# Side-chain requirements for a nanobody against a bacterial DUF1330 protein

The site on this bacterial DUF1330 domain-containing protein posed a problem of mixed chemistry. Its largely helical surface set hydrophobic side chains beside charged and polar ones, so a binder had to cover the former without stripping water from the latter and leaving them unpaired. All structures and binding effects described here came from computation rather than experiment.

Target sequence: MAIDPQEDAINALLDLPEDQPIILMNLLRFNEGGEKTYEEYVRHCKVHGPRFGVEFVYLGKGGYAMVAEDGQAWDAVWIVRYPNSKQFFALLHDADFKSGFHLRGDSLQEAVLQVTTPWDI

Starting nanobody sequence: EVQLVESGGGLVQAGGSLRLFCAASGFTFSSYGMAWLRQAPGKRREWVATIGNDGDTEYADSVKDRFTISRDNAKNTVSLQMNSLKPEDTAIYFCARGFLPGLGLPGGWYAYWGQGTQVTVSS

Residues were numbered sequentially along each chain, not by an antibody scheme. The nanobody engaged mainly through CDR3, while its framework residues Arg44 and Trp47 met target Asn31 and His102. Each design was made from, and compared with, the best so far, termed the baseline.

## The CDR3 loop

Gly104→Tyr was predicted to boost binding and became the baseline. Glycine had only grazed target Lys98, whereas tyrosine formed a backbone hydrogen bond to it. Replacing a flexible glycine may also have steadied the loop.

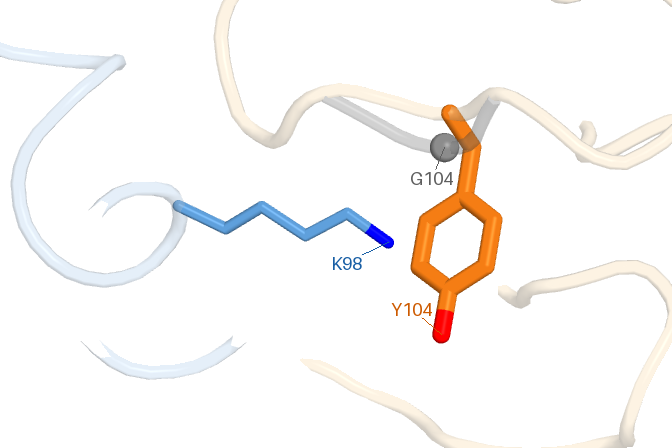
Gly104→Tyr beside target Lys98, with the old residue in gray, the new one in orange and the target in blue. Only one of the repeated predictions is pictured each time, with dashes for its possible hydrogen bonds; the description keeps to bonds found in a majority of the models.

Trp109→Ala was predicted to destabilize the complex severely. The indole had rested against target Asp4, Pro5, Phe88, Phe101 and Leu113, and without it the nanobody could not be placed reliably. A methyl group presumably left this largely nonpolar surface uncovered.

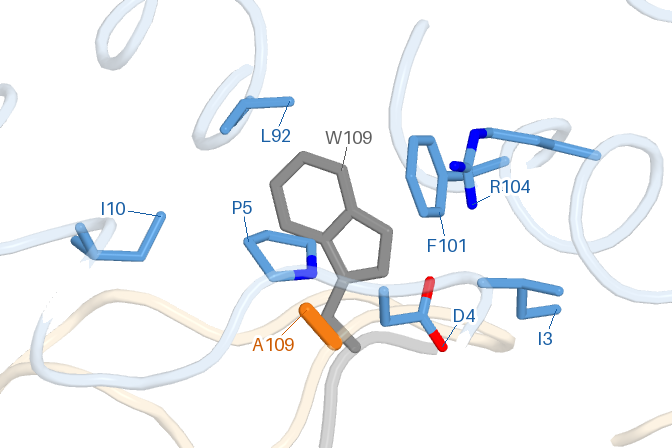
Trp109→Ala among target residues including Asp4, Pro5, Ile10 and Phe101.

A large predicted drop in binding followed Gly108→His. Glycine had lain just within reach of target Asp4 and Phe101, and the histidine design gave no dependable arrangement. The position may lack room for a ring, or require backbone angles that favor glycine.

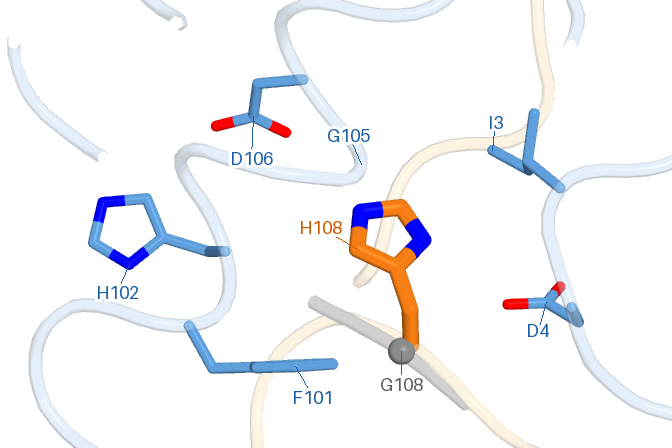
Gly108→His near target Asp4, Phe101 and His102.

Leu105→Thr sharply diminished predicted binding. Leucine had covered target Leu92 and Phe101, and the model became uncertain without it. Shorter and partly polar, threonine was probably a poor partner for these hydrocarbon side chains.

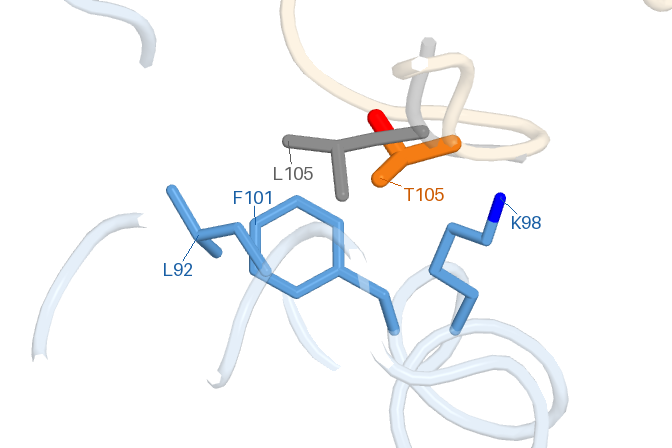
Leu105→Thr with target Leu92, Lys98 and Phe101.

With Tyr112→Glu, predicted binding was essentially unchanged, and the baseline stood. A marginal contact with target Glu7 disappeared, as did a hydrogen bond from binder Arg44 to the backbone of target Asp106. Neither appeared essential.

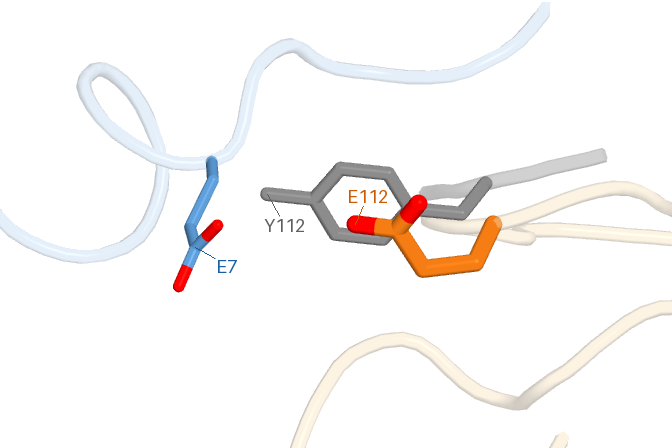
Tyr112→Glu near target Glu7.

Tyr104→Ala made little difference to the predicted stability of the complex, and tyrosine was retained. Alanine only brushed target Lys98 and lacked the hydrogen bond. The earlier gain therefore probably owed more to replacing glycine than to that bond or the aromatic ring.

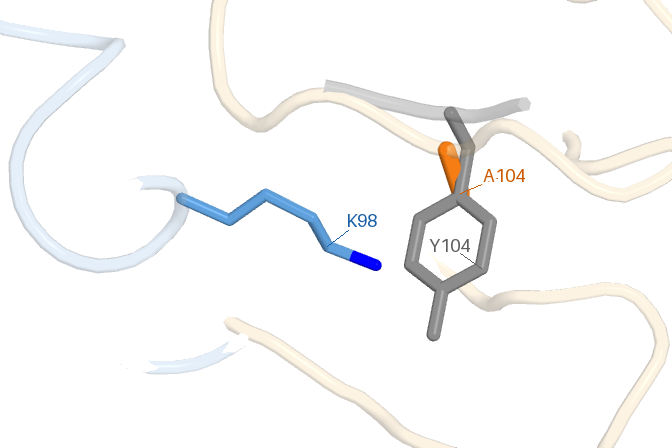
Tyr104→Ala beside target Lys98.

Gly107→Tyr was predicted to diminish binding. Glycine had lightly touched target His102 and Gly105, whereas the tyrosine design had no well-defined binding geometry. A bulky ring may have crowded the loop where it passed this helix.

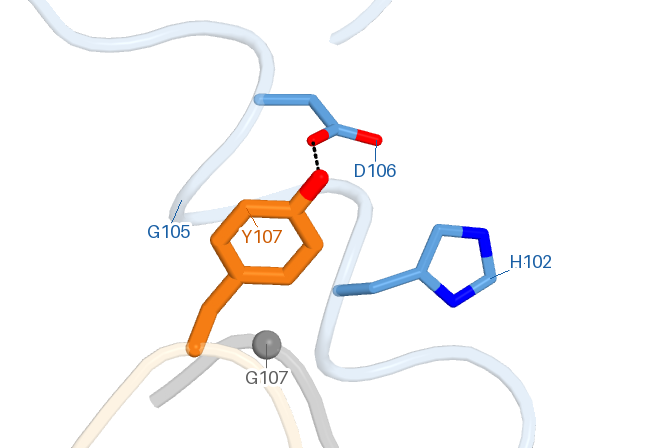
Gly107→Tyr with target His102, Gly105 and Asp106.

Phe99→Val was predicted to stabilize the complex and was carried forward. Phenylalanine had lain across target Pro5, Gln6 and Ile10, while valine met Glu7 and Ile10. Binder Trp109 also lost target Leu113, but gained contacts with Ile10 and Leu92 and a backbone hydrogen bond to Asp4. The smaller residue may thus have allowed the loop to settle differently.

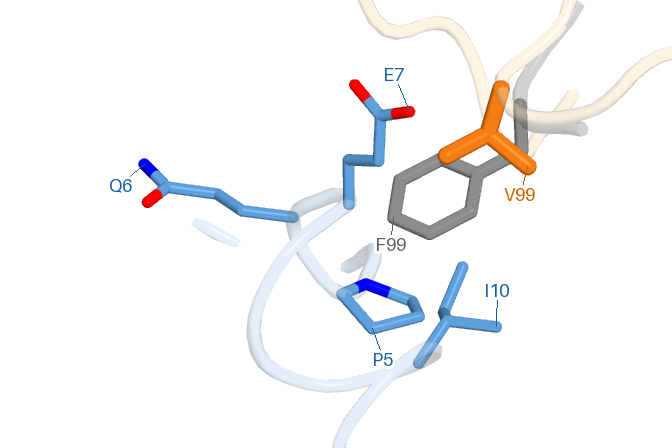
Phe99→Val against target Pro5, Gln6, Glu7 and Ile10.

Leu105→Ile strongly destabilized the modelled complex. Isoleucine still reached target Leu92 and Phe101, and the only packing lost was between binder Tyr104 and target Lys98, which hardly explained so large an effect. Because isoleucine and threonine both branch at the β-carbon, shape may have mattered here as much as hydrophobicity.

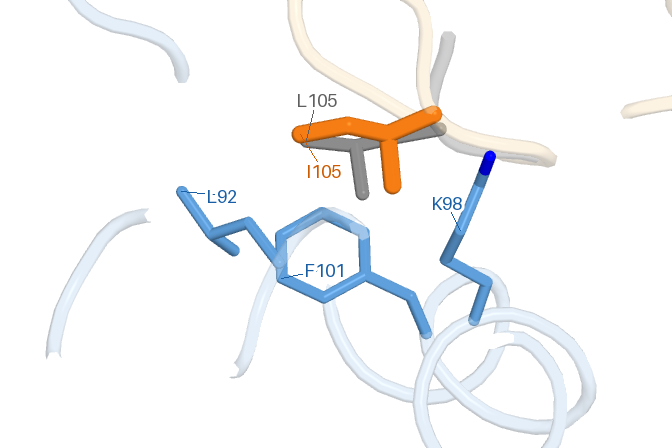
Leu105→Ile with target Leu92, Lys98 and Phe101.

For Trp109→Lys, the prediction was greatly diminished binding. Tryptophan had spanned target Asp4, Pro5, Ile10, Phe88, Leu92 and Phe101, and no trustworthy structure emerged with lysine. Although an amine could in principle pair with the aspartate, a flexible chain apparently could not replace the broad indole.

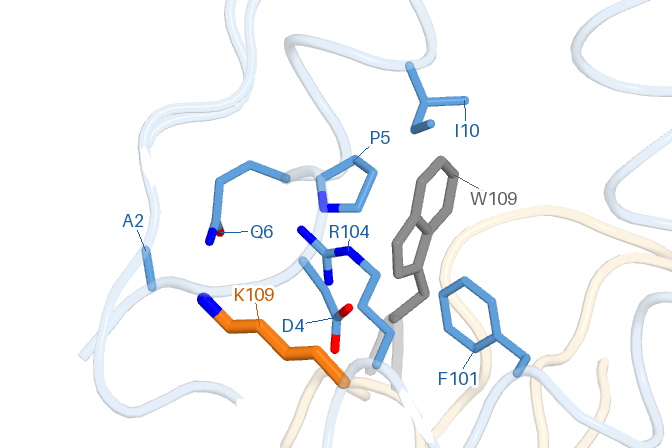
Trp109→Lys among target residues including Asp4, Pro5, Ile10 and Phe101.

Tyr112→Arg left predicted binding about level and was not adopted. Arginine made no lasting contact, even with target Glu7, which tyrosine had skimmed and binder Leu100 now touched. Tolerance of either charge suggested that position 112 lay outside the working interface.

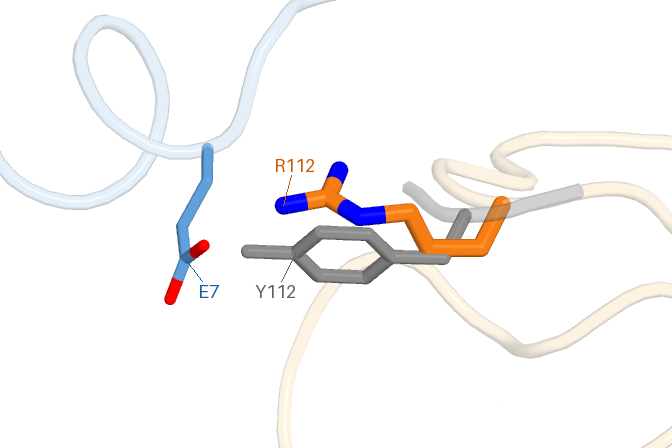
Tyr112→Arg near target Glu7.

Leu103→Glu was predicted to destabilize the complex substantially. Glutamate exchanged leucine's packing against target Leu92 and His93 for a hydrogen bond to the histidine. Binder Trp109 lost its bond to target Asp4, although binder Trp47, Leu100 and Leu105 gained contacts. These gains probably could not repay the lost packing and the cost of partly desolvating a carboxylate.

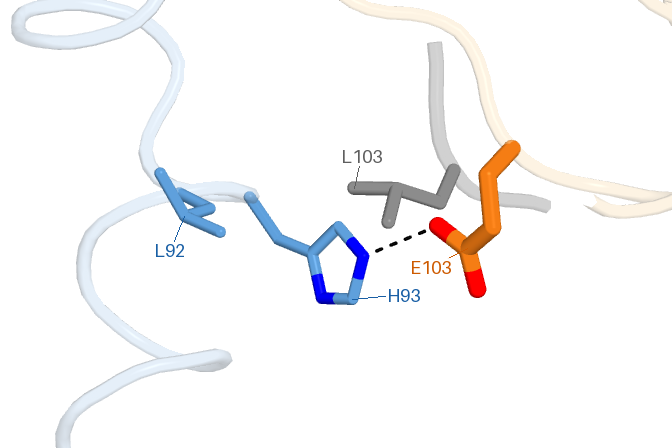
Leu103→Glu beside target Leu92 and His93.

## CDR2 and the CDR3 contacts at either side of the site

Glu58→Tyr + Val99→Lys was predicted to boost binding greatly, and both substitutions entered the baseline. In CDR2, glutamate had scarcely reached target Ser99, whereas tyrosine lay against Lys98 and Ser99. Binder Lys99 gave up valine's contact with target Ile10, stayed against Glu7 and hydrogen-bonded to the backbone of Pro5. Meanwhile, binder Tyr104 lost its bond to target Lys98, and binder Trp109 its contact with target Phe88. Added aromatic surface and a positive charge near glutamate were both plausible benefits, but their shares could not be separated.

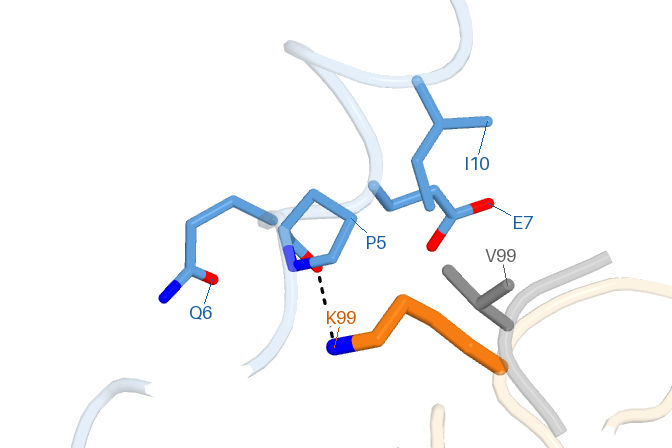
Val99→Lys with target Pro5, Gln6, Glu7 and Ile10.

Predicted binding diminished with Tyr58→Val. Valine kept neither of tyrosine's contacts, and binder Arg44 lost a hydrogen bond to target Asn31, although binder Trp109 gained target Phe89. Valine was probably too short to reach the helix, which supported a contribution from the tyrosine.

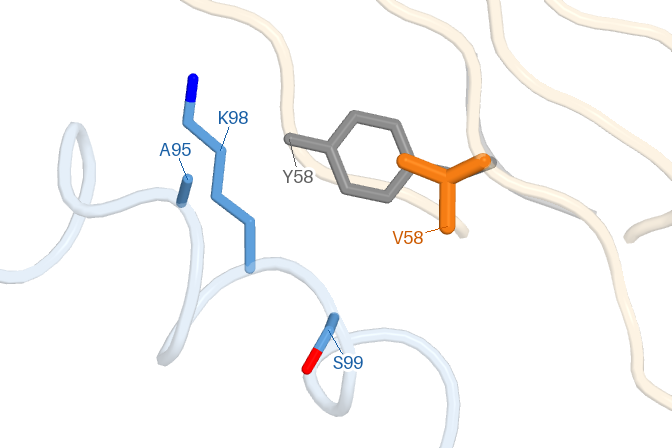
Tyr58→Val near target Ala95, Lys98 and Ser99.

Pro106→Gln was predicted to diminish binding steeply. Glutamine preserved proline's contact with target Lys98 and its main-chain hydrogen bond with His102. Elsewhere, binder Leu105 and Trp109 gained contacts, but Tyr58 came away from target Lys98 and Ser99, and binder Arg44 lost its bond to target Asn31. Proline's rigid ring may have set a loop shape that positioned the rest of the nanobody.

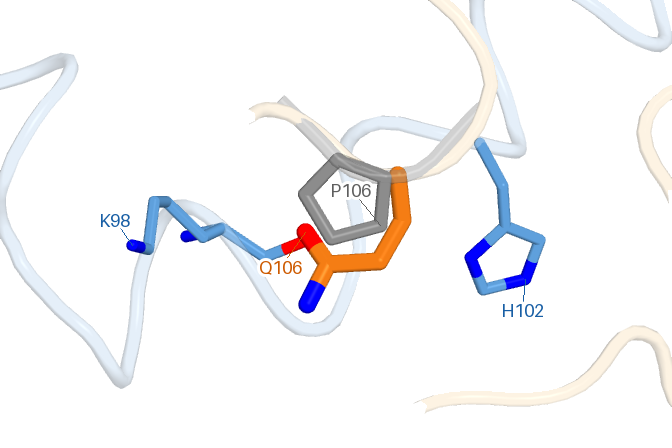
Pro106→Gln with target Lys98 and His102.

Tyr104→Trp destabilized the predicted complex. Tryptophan kept tyrosine's contact with target Lys98 and added a backbone hydrogen bond to it, while binder Tyr58 bonded to the backbone of target Ala95. These contacts did not account for the decline.

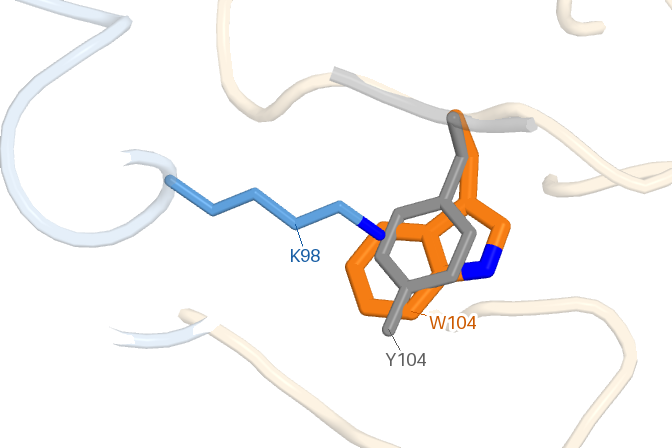
Tyr104→Trp beside target Lys98.

Together, Tyr58→Trp + Pro106→Met were predicted to destabilize the complex heavily. Tryptophan met target Ala95 and Ser99 instead of Lys98 and Ser99, methionine kept proline's interactions, and binder Tyr104 and Trp109 gained contacts. Loss of proline's rigidity would agree with the glutamine result, but neither substitution was tested alone.

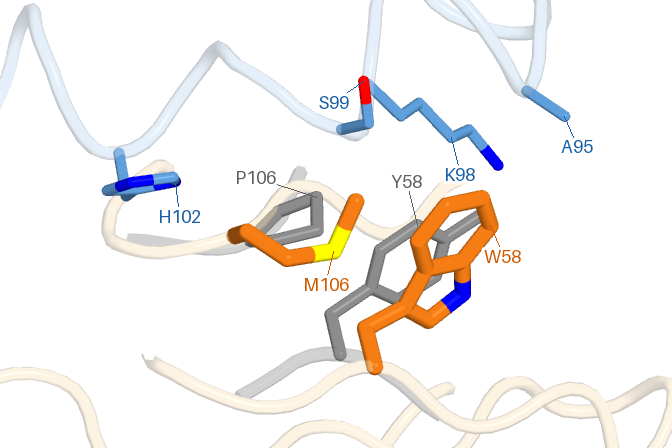
Tyr58→Trp + Pro106→Met with target Ala95, Lys98, Ser99 and His102.

Tyr58→Asp + Lys99→Ile greatly diminished computed binding. Aspartate lost tyrosine's hold on target Lys98 and Ser99. Isoleucine touched target Pro5, Gln6, Glu7 and Ile10 but could not supply lysine's hydrogen bond. Binder Tyr104 regained its bond to target Lys98, and binder Trp109 its contact with target Phe88, evidently without compensating. Either substitution, or both, could have been responsible.

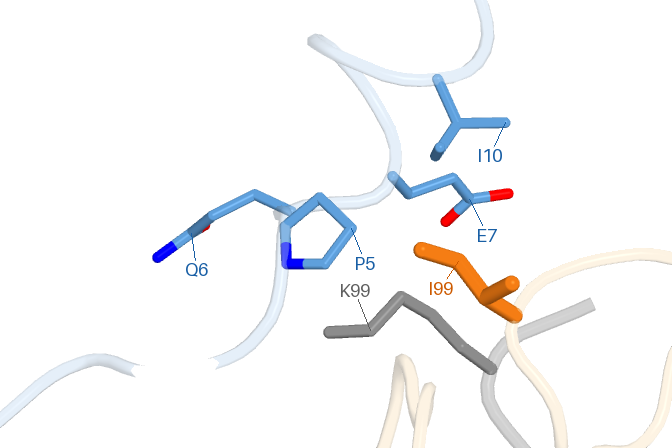
Lys99→Ile against target Pro5, Gln6, Glu7 and Ile10.

## The interface as a whole

The best design carried Glu58→Tyr + Phe99→Lys + Gly104→Tyr. Its interface was modelled with confidence, and its predicted binding was far better than that of the starting nanobody.

Final sequence: EVQLVESGGGLVQAGGSLRLFCAASGFTFSSYGMAWLRQAPGKRREWVATIGNDGDTYYADSVKDRFTISRDNAKNTVSLQMNSLKPEDTAIYFCARGKLPGLYLPGGWYAYWGQGTQVTVSS

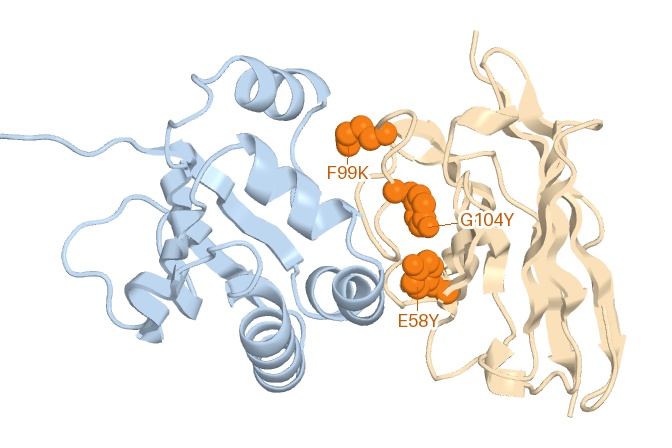
The final complex, with the target in pale blue, the binder in pale orange and its substituted side chains Tyr58, Lys99 and Tyr104 as orange spheres.

The predictions favored a hydrophobic CDR3 center: the broad ring of Trp109 over target Pro5, Ile10, Leu92 and Phe101, binder Leu105 against target Leu92 and Phe101, and binder Leu103 beside target Leu92 and His93. They also favored keeping Pro106, Gly107 and Gly108 in the loop, probably for shape and clearance. At the flanks, the preferred pairing was binder Tyr58 against target Lys98 and Ser99, with binder Lys99 beside target Pro5 and Glu7. Binder position 104 accepted tyrosine or alanine, and position 112 tolerated either charge.

The changes to avoid in the binder, by these predictions, were a small or charged residue at 109, β-branching at 105, a carboxylate at 103, flexible replacements for Pro106, rings at 107 or 108, glycine or tryptophan at 104, and a short side chain at 58.